Substitutions in a minibinder directed at a colicin D immunity protein domain

The target, a colicin D immunity protein domain-containing protein from Oxalobacteraceae, presents a largely helical surface on which acidic side chains lie beside aromatic ones. The chemical problem is to cover the nonpolar rings without stripping water from the neighboring carboxylates and leaving them unpaired.

Target sequence: MNNAFEMYCELLERFLAHKLSIQEFSVAFMERFQAETEQLDEPLFLLLDELFGDVDSTTDDPELLAKNPDFYLDKKGLETKAGDILRRMRAWRAHRVTA

Starting sequence of the 87-residue minibinder: MKTNQEFYEERADLALELLEKFANGEIDAEELAKLASKNGVYRRGQGKKTPEELANFLINVVAKAIKEAGGDEEKLKELLVKFIKKQ

Here is the predicted structure of the unmutated complex.
């Protein structure tokens, strides 16, 4: 069943709608992804794994952001990445369903 | 089609490759940290360390894993996969 896909989409939607703080989203997302025991479809795994790296690279430390701009994201940067990931997840699912 | 476990195993192999390149002088600590993070070899939530500090942490984790494995390559990979999945 596709409960994992729907759960991740819902989590992303709540974050982007500002119903979760960045910390609440980050903890929930990383713990859920790290707890996966079932095989995820490869395209979904890769999208979520990319997001995992984006979440891990997010900081509110202005010195880290200024000195290492190619390495760190601020909150706005994470929101942009999360939106892109959600869009790509939905596009993949839509193609999979029609195929 | 690659299993999720196979992706983690590839990252464990990449961790060793990156450390070998670092030890050989092919990349510096900043490059090691950036490549490890970009490729999912090393991930630390909330961005609290410089790239150099992240590289030193990775080096220490792998050194500990090598010591614990005692020359057993399968055990080394298992230890690194566990680290990558749990970070």
């Amino acid at each position: 069943m596709n409960n994992a896909f729907e759960m991740y989409c819902e989590l992303l939607e709540r974050f982007l709608a500002h119903k979760l703080s960045i910390q609440e989203f980050s903890v929930a997302f990383m713990e859920r992804f790290q707890a996966e025991t079932e095989q995820l479809d490869e395209p979904l795994f890769l999208l979520l794994d990319e997001l995992f790296g984006d979440v891990d690279s997010t900081t509110d430390d202005p010195e880290l952001l200024a000195k290492n701009p190619d390495f760190y994201l601020d909150k706005k940067g994470l929101e942009t990445k999360a939106g892109d990931i959600l869009r790509r997840m939905r596009a993949w699912r839509a193609h999979r369903v029609t195929a | 089609m690659k299993t999720n476990q196979e992706f983690y195993e590839e990252r464990a192999d990449l961790a060793l490759e990156l450390l070998e390149k670092f030890a050989n002088g092919e990349i510096d600590a900043e490059e090691l940290a950036k490549l490890a993070s970009k490729n999912g070899v090393y991930r630390r939530g909330q961005g609290k360390k410089t790239p150099e500090e992240l590289a030193n942490f990775l080096i220490n984790v792998v050194a500990k894993a090598i010591k614990e494995a005692g020359g057993d390559e399968e055990k080394l990979k298992e230890l690194l996969v566990k680290f990558i999945k749990k970070q």

All structures and outcomes described here are computed predictions, and none is a binding measurement. Each candidate is made from, and compared with, the best design so far, called the parent sequence.

Candidate p.Lys34Ile has about the same predicted affinity as the parent sequence and is not retained. In binder helix 2, lysine and isoleucine both lie against target Phe71, which suggests that the hydrocarbon stem of lysine already supplies what this contact needs.

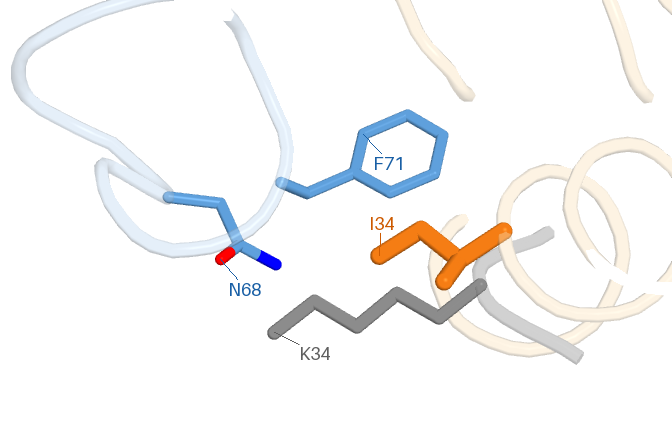
Binder p.Lys34Ile is shown with the old side chain in gray, the new one in orange, and target Asn68 and Phe71 in blue. These views use one predicted model apiece and draw its polar contacts as dashes; a bond that most other predictions lack is treated as absent in the text.

The prediction is that p.Thr3Asp probably impairs binding. Thr3, in the binder's N-terminal loop, only grazes target Gln39, and the variant cannot be placed reliably on the target. So small a contact does not explain the loss, although an added negative charge may be unwelcome near an acidic surface.

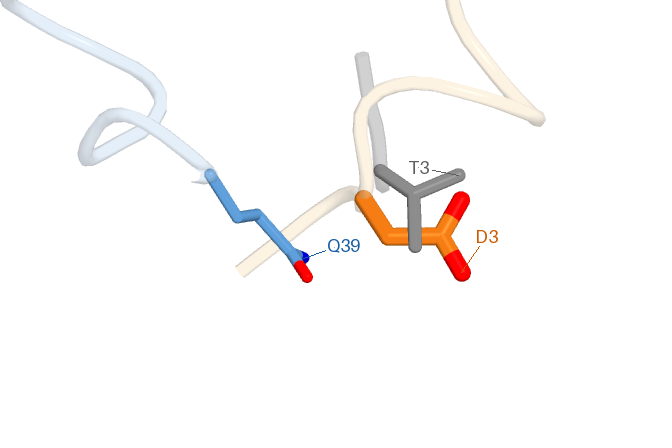
Binder p.Thr3Asp is shown with target Gln39.

Modeling suggests that p.Arg11Asn with p.Lys49Ile greatly loosens binding. In the parent sequence, Arg11 of helix 1 forms a salt bridge with target Asp49, and the backbone of loop residue Lys49 hydrogen-bonds to target Tyr72. The variant has no dependable bound arrangement. Short, neutral asparagine cannot replace the salt bridge, a plausible cause, but the two substitutions are not separated.

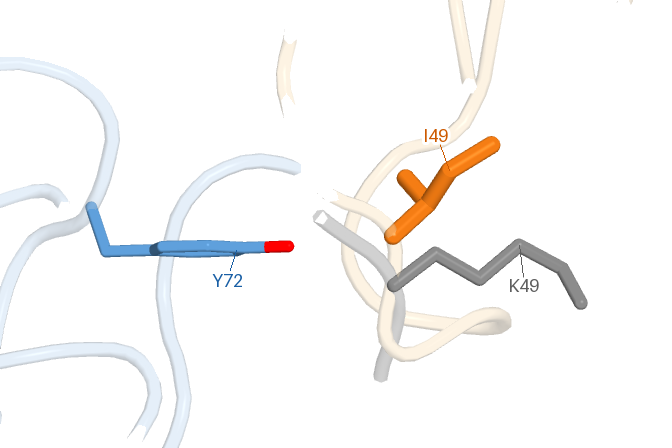
Binder p.Lys49Ile is shown with target Tyr72.

With p.Gly47Tyr, binding is expected to decrease. The backbone of binder loop residue Gly47 hydrogen-bonds to the backbone of target Thr58 and to target Thr59, whereas the variant's position on the target is uncertain. Glycine may permit a close approach or a loop shape that a residue with a side chain cannot match.

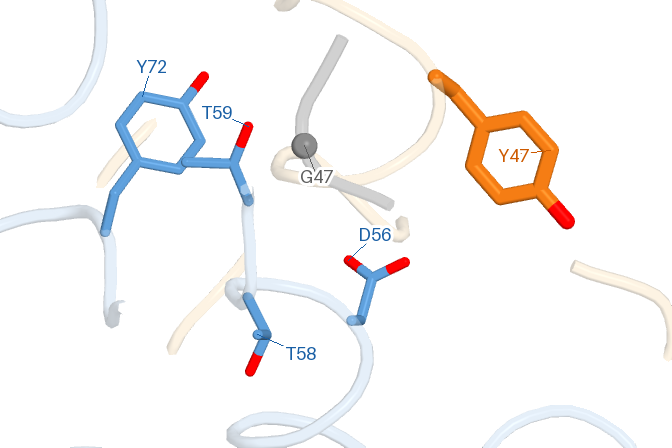
Binder p.Gly47Tyr is laid onto the parent's pose, with target Asp56, Thr58, Thr59 and Tyr72.

The interface after p.Gly47Gln and p.Gln87His is plausibly less stable in the model. Besides the Gly47 loop, this candidate alters the binder's C-terminal residue, whose backbone hydrogen-bonds to target Gln34. No reliable complex emerges. The result fits a preference for glycine at position 47, though the histidine may contribute.

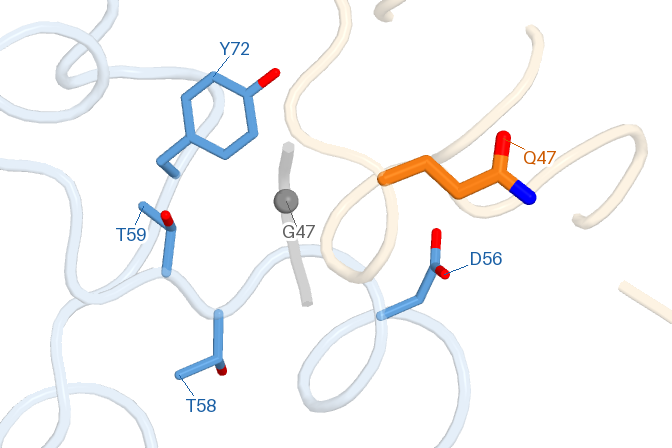
Binder p.Gly47Gln is laid onto the parent's pose, with target Asp56, Thr58, Thr59 and Tyr72.

Candidate p.Ser37Phe loses predicted affinity. Ser37 in binder helix 2 rests against target Phe71, and with phenylalanine the binder has no well-defined placement. Aromatic rings can pair favorably, but a space that suits serine may be too small for one.

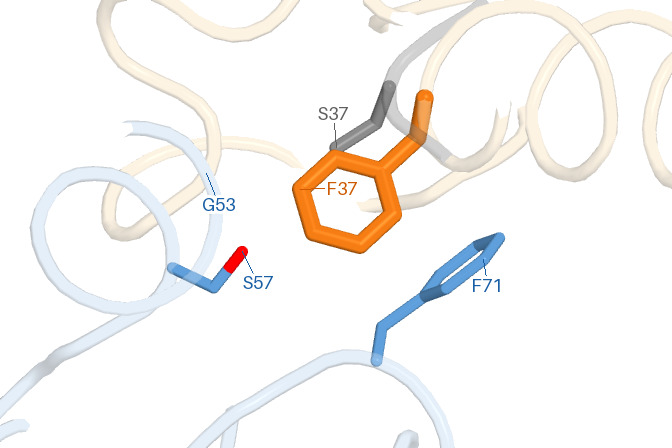
Binder p.Ser37Phe is shown with target Gly53, Ser57 and Phe71.

The substitution p.Phe7Ile is predicted to improve binding. Phe7 in binder helix 1 touches target Glu42, Phe45 and Leu46, while isoleucine keeps only Phe45. The binder's N-terminus, however, now engages: Met1 meets target Pro43, and Lys2 lies against target Glu42 and hydrogen-bonds to it through the binder backbone. The smaller hydrophobic side chain may let this end of the chain settle closer. This candidate replaces the starting design as the parent sequence.

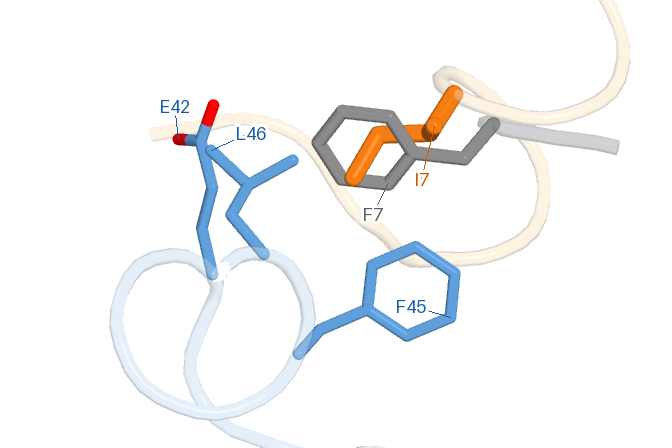
Binder p.Phe7Ile is shown with target Glu42, Phe45 and Leu46.

Modeling suggests that p.Asn4Asp with p.Arg43Met loosens binding severely. Asn4 in binder helix 1 hydrogen-bonds to target Gln39 and the backbone of Leu40, and touches Phe45. Binder loop residue Arg43 forms a salt bridge with target Asp49, hydrogen-bonds to its backbone, and lies along Phe52, Gly53 and Asp56. The variant cannot be positioned with confidence. Both substitutions make the binder more negative against an acidic partner, and either could account for the loss.

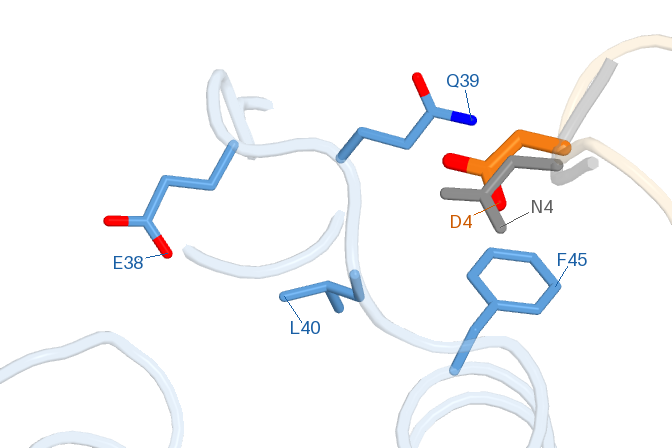
Binder p.Asn4Asp is shown with target Glu38, Gln39, Leu40 and Phe45.

With p.Asn4Glu and p.Gly47Leu, binding is expected to fall sharply. In the current parent sequence, Asn4 keeps its hydrogen bonds, and the Gly47 backbone bonds to target Thr59 and the backbone of Asp56. No trustworthy complex is obtained for the variant. Glutamate lacks the side-chain amide donor of asparagine, and leucine may crowd the loop, but their shares are unknown.

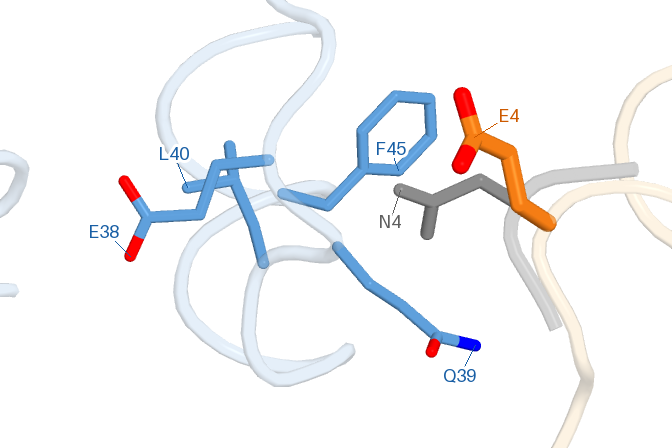
Binder p.Asn4Glu is shown with target Glu38, Gln39, Leu40 and Phe45.

The modeled interface after p.Arg11Lys and p.Pro51Leu is plausibly far more stable. Binder Lys11 preserves the salt bridge with target Asp49. In binder helix 3, Leu51 keeps proline's contacts with target Asn68 and Phe71, and adds both packing and a backbone hydrogen bond with Tyr72, although binder Leu54 leaves Phe71. Leucine offers a longer nonpolar reach and a backbone NH that proline lacks, which may suit this aromatic patch. Neither substitution is tested alone, and both pass into the parent sequence.

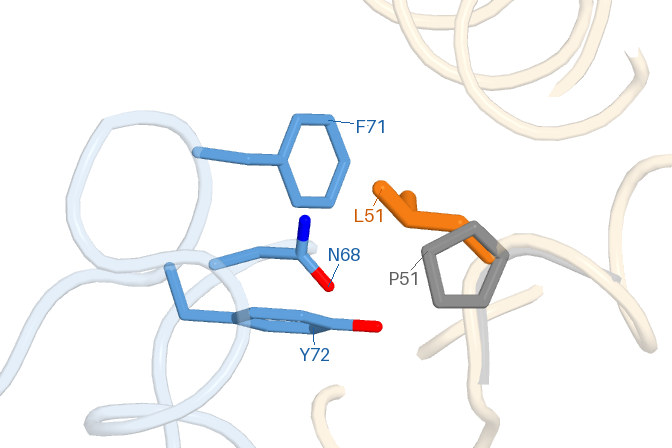
Binder p.Pro51Leu is shown with target Asn68, Phe71 and Tyr72.

The candidate carrying p.Lys2Tyr and p.Lys86Ile shows a large loss of predicted affinity. Binder Tyr2 still touches target Glu42 but lacks the backbone hydrogen bond, and binder Met1 loses its own contact with Glu42. Position 86 in binder helix 4 only brushes target Gln34 before and after. New contacts between binder Gln46 and target Asp56 do not compensate. A loosened N-terminus and the removal of two positive charges are both possible causes.

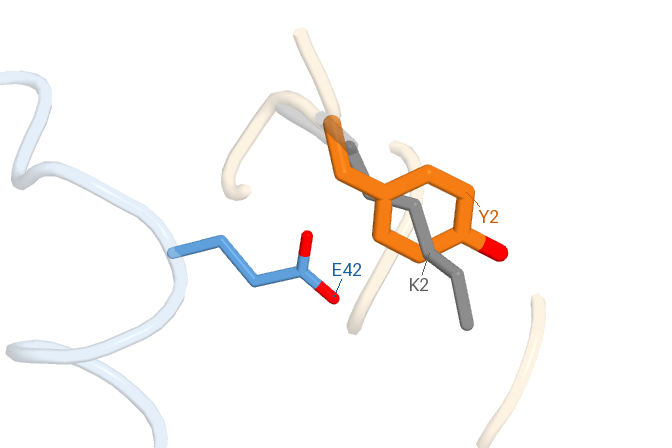
Binder p.Lys2Tyr is shown with target Glu42.

The substitution p.Lys34Met probably makes no difference to predicted binding and is not adopted here. In this parent sequence, Lys34 forms a salt bridge with target Asp70 as well as touching Phe71. Methionine keeps only the Phe71 contact, so the salt bridge appears dispensable.

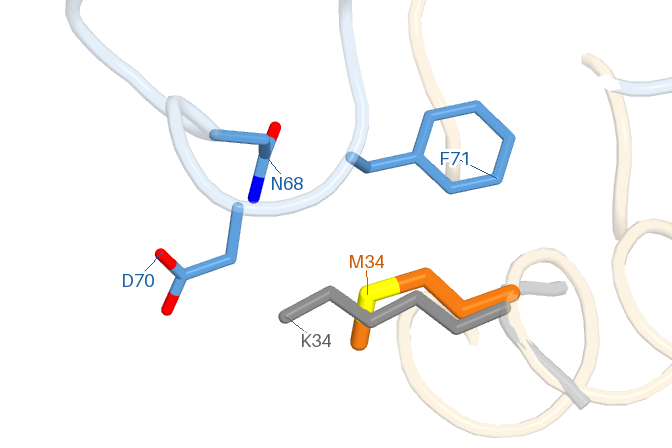
Binder p.Lys34Met is shown with target Asn68, Asp70 and Phe71.

The modeled complex suggests that p.Asn4Tyr with p.Lys11Met loosens binding greatly. Binder Tyr4 retains target Phe45 and the hydrogen bond to the Leu40 backbone, and reaches Glu38, but gives up Gln39. Binder Met11 scarcely reaches target Asp49 and cannot form the salt bridge. Binder Ile7 gains contact with target Glu42, while binder Lys2 and Tyr8 lose their packing against Glu42 and Phe45, respectively. The lost polar pairings may explain the result, without singling out either substitution.

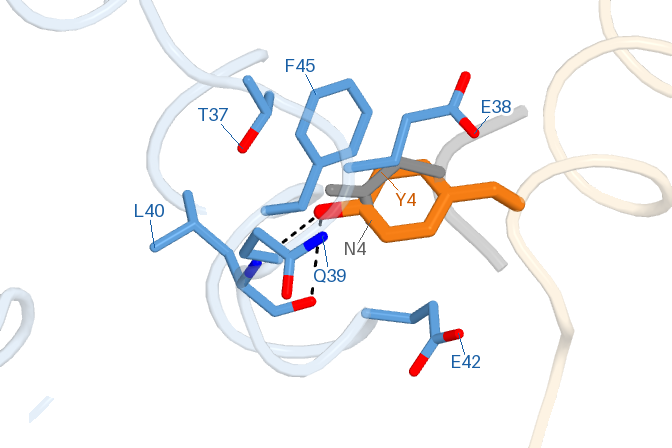
Binder p.Asn4Tyr is shown with target Thr37, Glu38, Gln39, Leu40, Glu42 and Phe45.

With p.Gly40Arg and p.Leu51Ala, binding is expected to decrease steeply. Binder loop residue Gly40 hardly meets target Asp49, whereas arginine forms a salt bridge with it and lies against Phe52. Binder Arg43, however, loses its hold on Asp49, so the new arginine seems to displace an existing partner. Meanwhile, Ala51 keeps none of leucine's steady contacts with target Asn68, Phe71 and Tyr72. Either change could be costly.

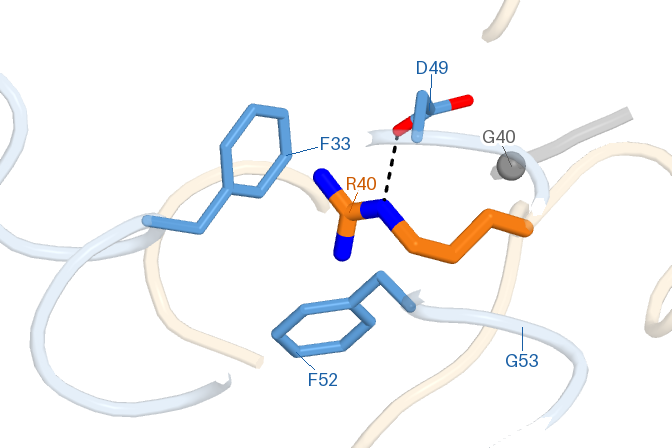
Binder p.Gly40Arg is shown with target Phe33, Asp49, Phe52 and Gly53.

The modeled interface after p.Gln46Asn is plausibly as stable as before, and the parent sequence is unchanged. Both residues hydrogen-bond to target Asp56 through the binder's loop backbone, which is presumably why shortening the side chain matters little.

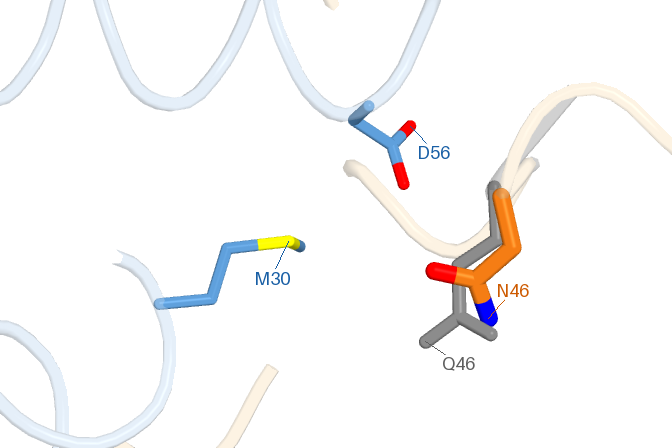
Binder p.Gln46Asn is shown with target Met30 and Asp56.

The candidate combining p.Lys34Met and p.Lys49Tyr gains predicted affinity, and both substitutions are kept. Binder Met34 again touches target Phe71 without the Asp70 salt bridge, Tyr49 preserves the backbone hydrogen bond to target Tyr72, and binder Glu30 gains a hydrogen bond to target Asn68. Because p.Lys34Met alone is neutral on the same parent sequence, the gain points to Tyr49, by itself or together with Met34. The unchanged contact at position 49 does not reveal why.

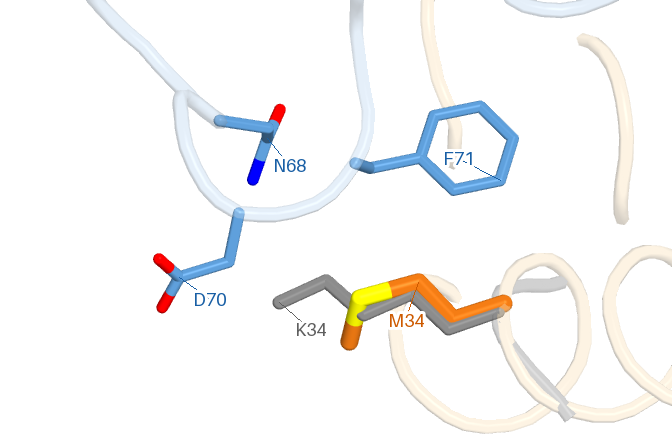
Binder p.Lys34Met is drawn with target Asn68, Asp70 and Phe71.

This candidate is the best design overall, carrying p.Phe7Ile, p.Arg11Lys, p.Lys34Met, p.Lys49Tyr and p.Pro51Leu. It is predicted to bind far better than the starting design, and its interface is modeled with confidence.

Final sequence: MKTNQEIYEEKADLALELLEKFANGEIDAEELAMLASKNGVYRRGQGKYTLEELANFLINVVAKAIKEAGGDEEKLKELLVKFIKKQ

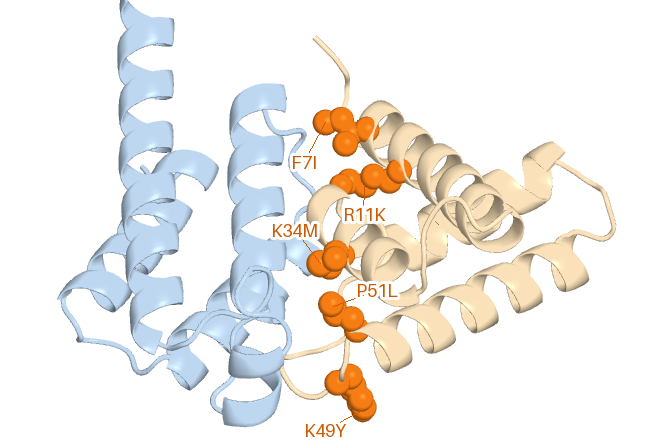
The final complex is shown with the target in pale blue, the binder in pale orange, and side chains that differ from the start as orange spheres.

The predictions favor a binder that serves each part of this surface with different chemistry. Around target Gln39, Glu42 and Phe45, they favor a neutral amide at binder position 4, isoleucine over phenylalanine at 7, and an engaged N-terminus that retains Lys2. At target Asp49, they favor positive side chains at binder positions 11 and 43, lysine and arginine in the best design. Target Asp56 and Thr59 are met by the backbone of binder residues 45 to 47, with glycine preferred at 47. Near target Phe71 and Tyr72, the favored binder has leucine at 51, tyrosine at 49 and a small serine at 37, while position 34 tolerates lysine, isoleucine or methionine.

The predictions argue against acidic residues at binder positions 3 and 4, bulk at 37 or 47, neutral replacements for the partners of target Asp49, and a competing arginine at 40. The preferences at positions 3, 7, 37 and 47 have support from single substitutions, whereas those drawn from paired substitutions are less certain.